# Nanobody variants against a PTS EIIA type-2 domain-containing protein

Our target is a PTS EIIA type-2 domain-containing protein from Companilactobacillus.

Target sequence: MEILDLLNKNQMDFNIDAKSQIEVIRDMAQMFLKDGVITDVDKYVESVMEREKTGTTGVGEGIAIPHGKANVVKTSSIAFAKLNTPVEWDALDGKKVSMVFMLSIPGGSESKEHLRVLSLLAQSLMDDDVIDALKVAETKDDIINIFKDKEITE

Starting nanobody, numbered sequentially along the chain: QLQLQESGPGLVKPSETLSLTCTVSGGSTSDKKYGWGWIRQPPGKGLEWIGHILWNQYPLYEPSLENRVTISVDTSKNQFSLKLSSVTAADTAVYYCAREKGVEDADHRGQGTLVTVSS

Structure prediction before any mutation:
Amino acid sequence: MEILDLLNKNQMDFNIDAKSQIEVIRDMAQMFLKDGVITDVDKYVESVMEREKTGTTGVGEGIAIPHGKANVVKTSSIAFAKLNTPVEWDALDGKKVSMVFMLSIPGGSESKEHLRVLSLLAQSLMDDDVIDALKVAETKDDIINIFKDKEITE
Amino acid sequence: QLQLQESGPGLVKPSETLSLTCTVSGGSTSDKKYGWGWIRQPPGKGLEWIGHILWNQYPLYEPSLENRVTISVDTSKNQFSLKLSSVTAADTAVYYCAREKGVEDADHRGQGTLVTVSS
């Protein structure tokens, strides 16, 4: 299971106006609902906020990787958002977050595959070349191509 | 040559916290390509992955242990650590620190240290 297998252009938004962490997560969960990835926004958001309690998903450099495992999730997927205003996330480096990759995890799934994806995502997002490319990305294809280029270099 | 050396108490009382440190030499805990992890082998059983931490302090844990485990990395000392709380006899094992390319994909391990949980 690779990052590119889970990224979906229908779940990318470059113009999110939310002002708080939970509002960002809720807006992104609406993208999952619209695409049939989840069946209940409130239950999914609850699962993400429960995960946030065990440690921040703000990995640094303005990037967060919130995730939730719940029975309301029908498929594994990664949503992307660029925020118009940076939002507080209690990130590891103390910076506010302006880009979010949110991972959905089905409640009955084998958890180790999703751990591998989360580890790979966290590693990739802290690569300086990836961070620089994300900062200037303007299209959904730009996001996809960043991770295609990473796989080829591997 | 990369070397990983476990250190810490070999005996821990039930309900207390198991605490181990891994000292890294011949390599760097700041290396972005790797996770720094802990694996254990209970007597007569196979290896069990506990978790690893990335250079940017982001941890990943085995789900059955995540409520009791903390892994930390101190890049200034080139060390990383394991704390496992509320231990029982089931936590008796040889504990290995490891460098991992991915989850459960260690390419180097230390020699291991036996930790016994006993009154």

Every structure and binding outcome here is computed, not measured.

## Gln57 to Met

We begin by swapping the binder's Gln57 to Met, and predicted binding is essentially unchanged. Either side chain at this CDR2 position only grazes target Leu92, so the greasier one finds little to use. We keep Gln57.

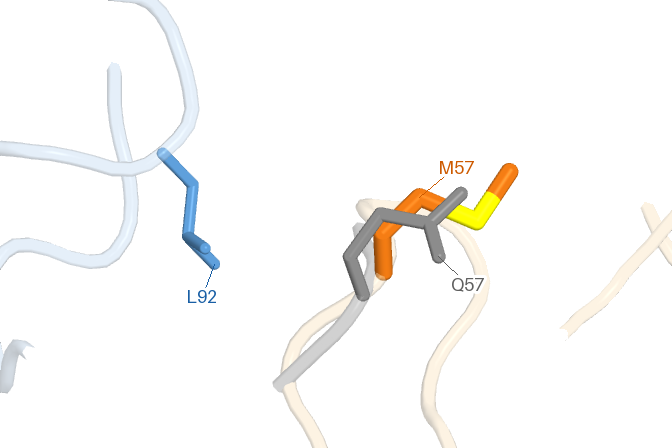
Gln57 to Met beside target Leu92, with the old side chain gray, the new one orange and the target blue. The close-ups each come from a single predicted structure, whose polar contacts are dashed; the text follows the consensus of the predictions, so the two can differ.

## Val103 to Thr

Swapping Val103 to Thr in CDR3 gives a poorer predicted binder. Valine rests against target Leu115 and Arg116, whereas threonine only brushes Arg116 and Leu120. The binder's Glu62 and Glu104 also lose their salt bridges to target Lys112. Valine and threonine are similar in size, which suggests that polarity is the problem.

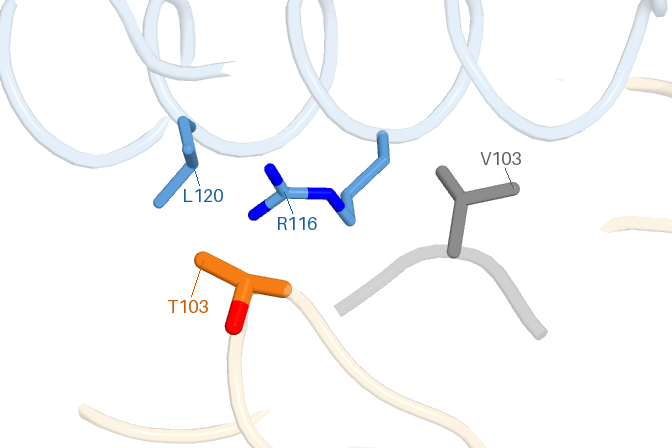
Val103 to Thr near target Arg116 and Leu120, with the old binder laid onto the new pose.

## Tyr34 to Ser

With Tyr34 to Ser in CDR1, the variant ranks about the same. A faint contact with target Gln123 disappears, while binder Leu54 picks up target Met126. The ring seems to contribute little, but Tyr34 stays.

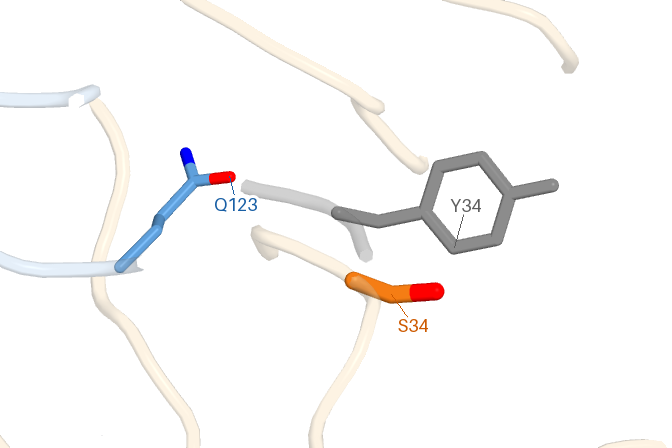
Tyr34 to Ser beside target Gln123.

## Gln57 to Ile and Glu104 to Trp

Now we combine Gln57 to Ile with Glu104 to Trp, and the variant ranks worse. In CDR3, Glu104 forms salt bridges with target Lys112 and Arg116. Neither new side chain holds a steady contact, and the binder adopts a different pose. Losing the charge pairing may be responsible, though we cannot separate the swaps.

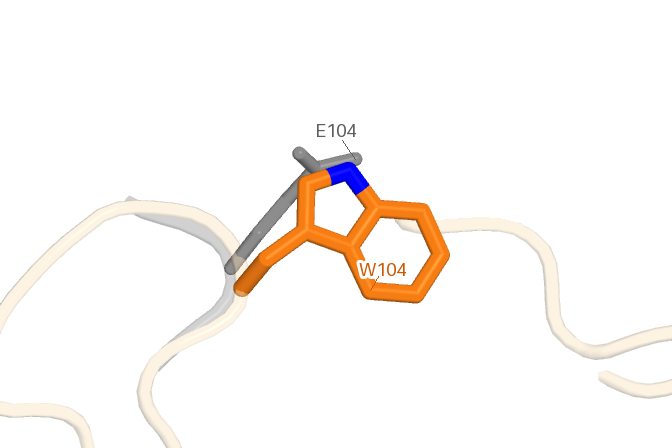
Glu104 to Trp, with the old binder laid onto the new pose and no target residue close enough to draw.

## Tyr58 to Gln

Tyr58 to Gln comes out far behind in the prediction. This CDR2 tyrosine lies against target Val59, Ile65, Leu92 and Ala122, and with glutamine the binder can no longer be placed reliably. A flexible, polar amide is probably a poor substitute for a broad ring on that hydrophobic patch.

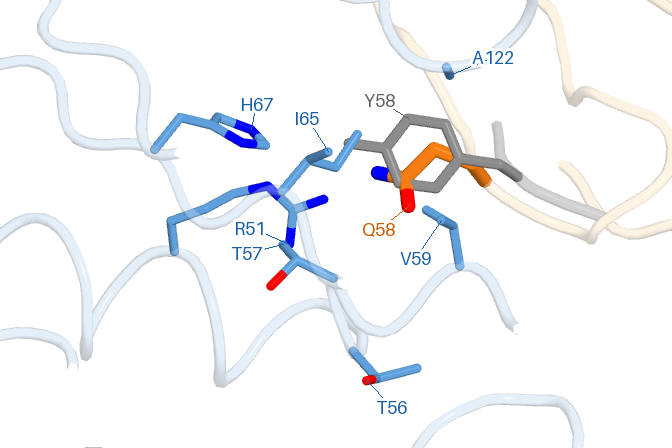
Tyr58 to Gln among target residues including Arg51, Thr56, Val59, Ile65 and Ala122.

## Lys32 to Val and Tyr58 to Leu

Pairing Lys32 to Val with Tyr58 to Leu greatly reduces predicted binding. Again, no dependable pose emerges. We remove both the ring and the CDR1 lysine that forms a salt bridge with target Asp128. Either loss could matter, but a hydrophobic residue at position 58 is not enough to sustain this variant.

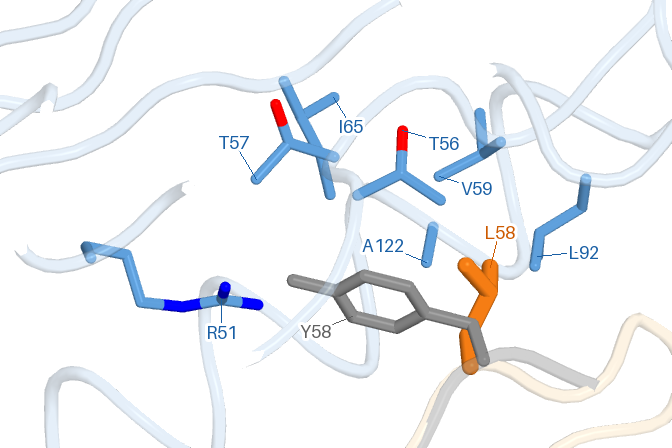
Tyr58 to Leu, laid onto the earlier pose, near target Val59, Ile65, Leu92 and Ala122.

## Val103 to Phe and Glu104 to Asp

Together, Val103 to Phe and Glu104 to Asp leave predicted binding about level. Phenylalanine keeps valine's contacts and also reaches target Lys112, but the shorter aspartate loses glutamate's salt bridges. Binder His52 also gives up its hydrogen bond to target Ser119, and binder Glu62 its bridge to Lys112. Extra packing may offset these losses. The starting sequence remains the best design so far.

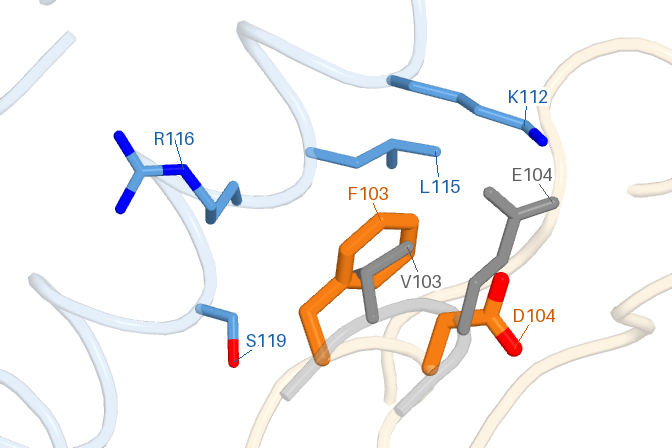
Val103 to Phe and Glu104 to Asp, with target Lys112, Leu115, Arg116 and Ser119.

## Leu60 to Phe

Leu60 to Phe in CDR2 gives a better predicted binder. Leucine lies along a target helix, touching Leu115, Leu118 and Ser119, and phenylalanine extends that reach to Ala122. Binder Tyr58 trades its contacts with target Ile65 and Ala122 for one with Thr57 and a hydrogen bond to the Thr56 backbone. The larger side chain may both cover the helix better and reposition its neighbour. We carry Phe60 forward.

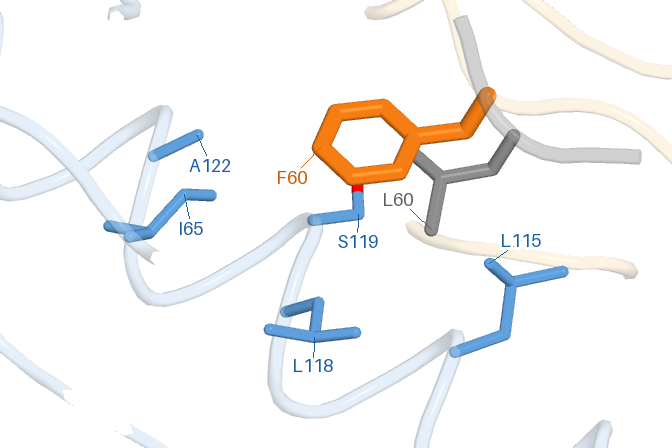
Leu60 to Phe with target Ile65, Leu115, Leu118, Ser119 and Ala122.

## Gln57 to Gly and Gly102 to Asp

The variant with Gln57 to Gly and Gly102 to Asp scores above the best design so far. Position 57 still just skims target Leu92. In CDR3, where Gly102 has no stable contact, aspartate settles against target Arg116. An acid beside an arginine is a plausible source of the gain, although no salt bridge appears and neither swap is tested alone. We keep both.

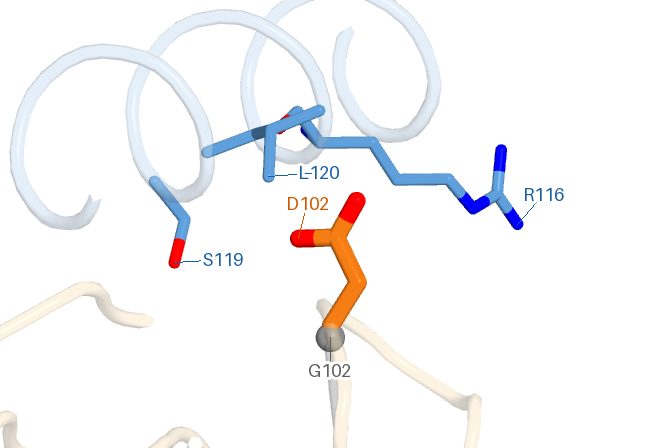
Gly102 to Asp near target Arg116, Ser119 and Leu120.

## Tyr34 to Arg

Changing Tyr34 to Arg makes no clear difference to the ranking. Arginine, like tyrosine, hardly reaches target Gln123. Elsewhere, binder Asp102 gains a hydrogen bond to target Ser119, but binder Trp49 leaves target Leu115, and binder Lys33 approaches the like charge of target Lys150. These effects may cancel, and we retain tyrosine.

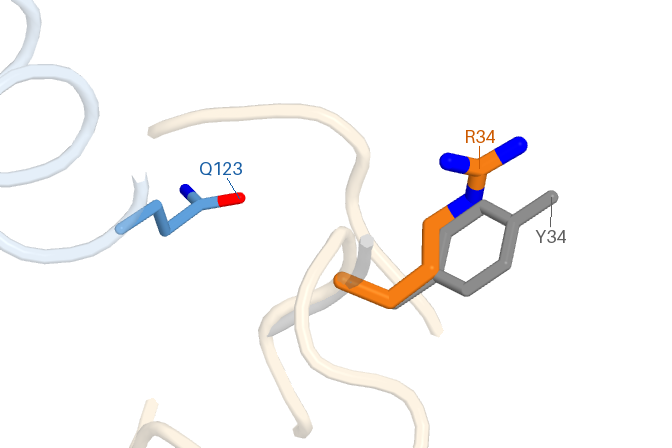
Tyr34 to Arg beside target Gln123.

## Tyr34 to Ala and Tyr58 to Asn

Tyr34 to Ala with Tyr58 to Asn ranks far worse. Asparagine still touches target Val59 and Leu92, but loses the Thr57 contact and the hydrogen bonds that tyrosine now makes to Arg51 and the Thr56 backbone. Since binder position 34 tolerates both serine and arginine, position 58 is the likelier cause.

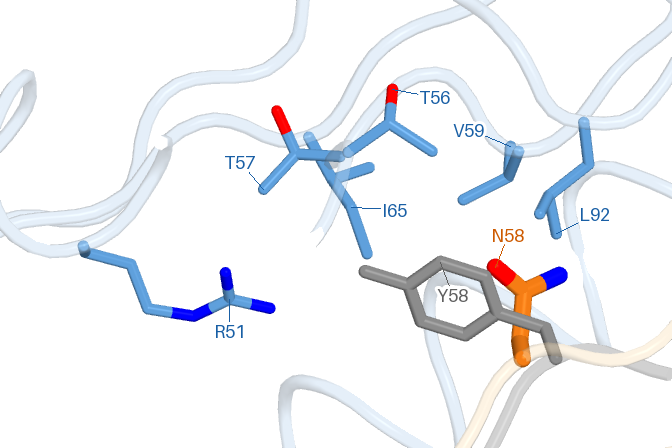
Tyr58 to Asn with target Arg51, Thr56, Thr57, Val59, Ile65 and Leu92.

## Phe60 to Leu

When we return Phe60 to Leu, predicted binding is sharply reduced. Leucine touches target Leu115 but falls short of Ala122. Binder Tyr58 goes back to target Ile65 and Ala122 and loses its bond to the Thr56 backbone. This reversal supports the idea that the two rings work together, so Phe60 stays.

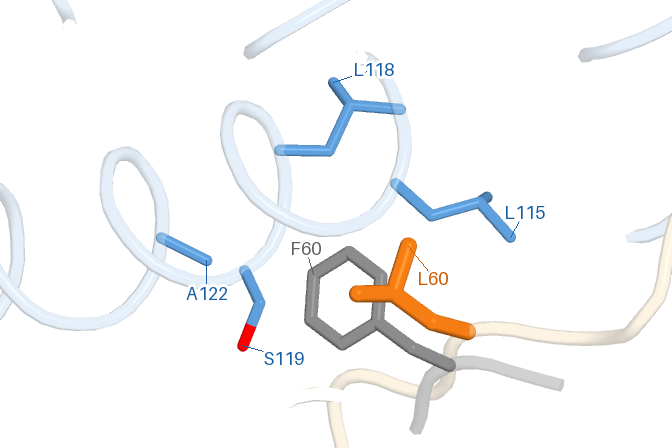
Phe60 to Leu against target Leu115, Leu118, Ser119 and Ala122.

## Trp55 to Ser

Trp55 to Ser in CDR2 comes out ahead in the prediction. Tryptophan leans on target Met126, which serine scarcely reaches. However, binder Lys32 and Leu54 now close in on that methionine, and Lys32 hydrogen-bonds to its backbone, although binder Trp49 loses target Leu115. Perhaps the bulky indole keeps its neighbours from fitting. Ser55 joins the best design so far.

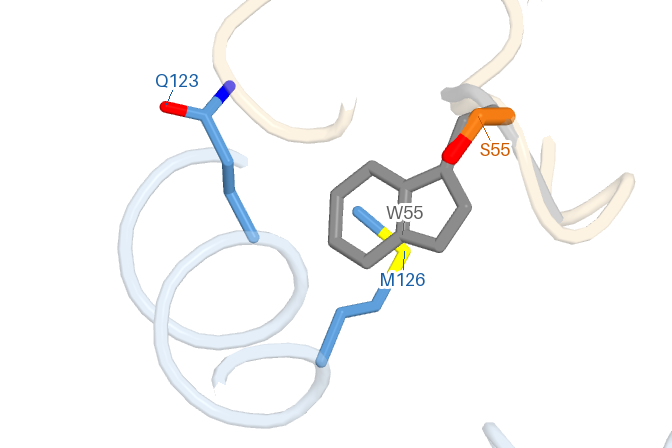
Trp55 to Ser near target Gln123 and Met126.

## Ser55 to Leu and Asp102 to Tyr

Combining Ser55 to Leu with Asp102 to Tyr yields a much poorer predicted binder. Leucine gets no better hold on target Met126. Tyrosine touches target Arg116 and Leu120, but binder Glu104 loses its salt bridge to that arginine, and binder Tyr58 its bond to target Thr56. Added bulk at either site, or the missing charge, could be responsible.

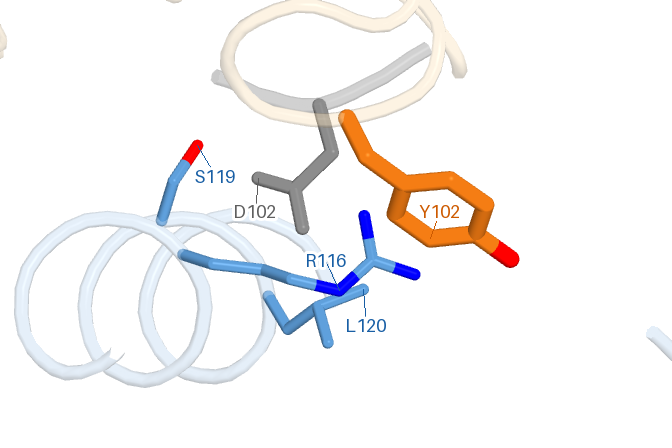
Asp102 to Tyr with target Arg116, Ser119 and Leu120.

## Asp102 to Leu

On its own, Asp102 to Leu scores below the best design so far. The side chain leaves target Arg116 for Leu120. Despite new contacts elsewhere, binder Pro63 and Val103 lose target Leu115, and binder Tyr58 again loses its bond to target Thr56. A small acid appears to suit this spot better than a hydrophobic group.

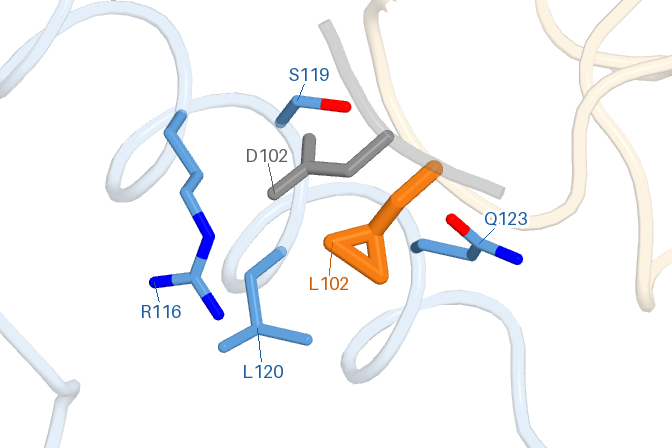
Asp102 to Leu near target Arg116, Ser119, Leu120 and Gln123.

## Asn56 to Leu

Predicted binding is reduced when we swap Asn56 to Leu in CDR2. Both residues touch target Met126, but leucine cannot make the amide's hydrogen bond to the target Val59 backbone. Binder Lys32 also loses its bond to the Met126 backbone. New hydrogen bonds from the binder's backbone to target Gln123 apparently do not compensate.

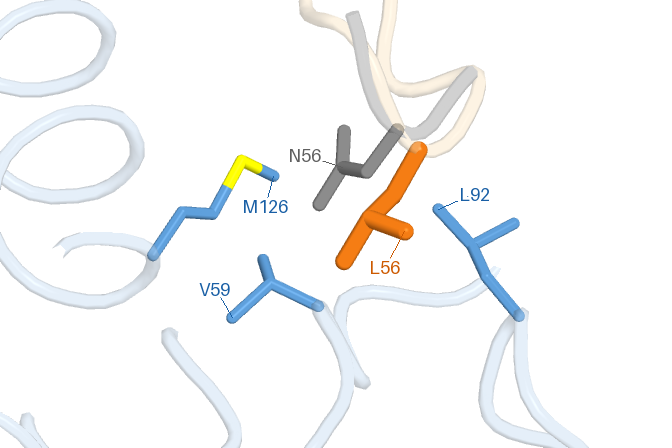
Asn56 to Leu with target Val59, Leu92 and Met126.

## Leu54 to Ile and Val103 to Ile

Leu54 to Ile with Val103 to Ile comes out behind in the prediction. Position 54 keeps its contacts with target Ala122, Gln123 and Met126. Position 103 exchanges target Leu115 for Ser119 and loses a backbone hydrogen bond to Arg116. That points toward position 103, though the altered branching at 54 may also matter. We keep neither swap.

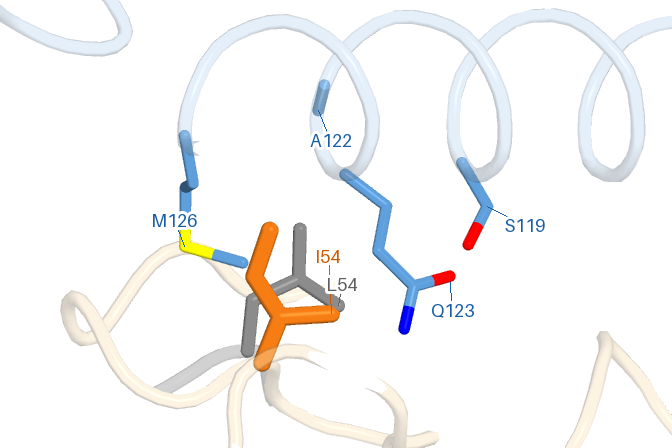
Leu54 to Ile against target Ser119, Ala122, Gln123 and Met126.

## The resulting design

The best design overall carries Trp55 to Ser, Gln57 to Gly, Leu60 to Phe and Gly102 to Asp. It is a far better predicted binder than the start, and its interface is modelled with confidence.

Final sequence: QLQLQESGPGLVKPSETLSLTCTVSGGSTSDKKYGWGWIRQPPGKGLEWIGHILSNGYPFYEPSLENRVTISVDTSKNQFSLKLSSVTAADTAVYYCAREKDVEDADHRGQGTLVTVSS

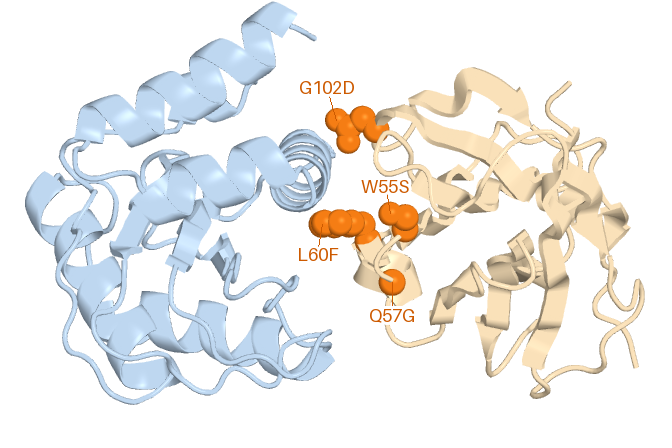
The whole final complex, with the target pale blue, the binder pale orange and the side chains that differ from the start as orange spheres.

## What this target wants from a binder

Above all, the predictions favor a pair of aromatic residues in CDR2. Phe60 covers the target helix at Leu118, Ser119 and Ala122, while Tyr58 lies against the target's loops and hydrogen-bonds to Arg51 and the Thr56 backbone. Nearby, they favor an amide at binder position 56 to reach the target Val59 backbone, and a small residue at 55. That seems to leave room on target Met126 for binder Leu54 and Lys32, with the lysine also pairing with target Asp128.

In CDR3, they favor a hydrophobic residue flanked by acids: Val103 against target Leu115 and Arg116, Asp102 beside that arginine, and Glu104 bridging to it and to target Lys112. Binder positions 34 and 57 make little contact and appear more tolerant.

The predictions argue against removing either CDR2 ring, restoring bulk at 55, placing hydrophobic side chains at 56 or 102, or making 103 polar.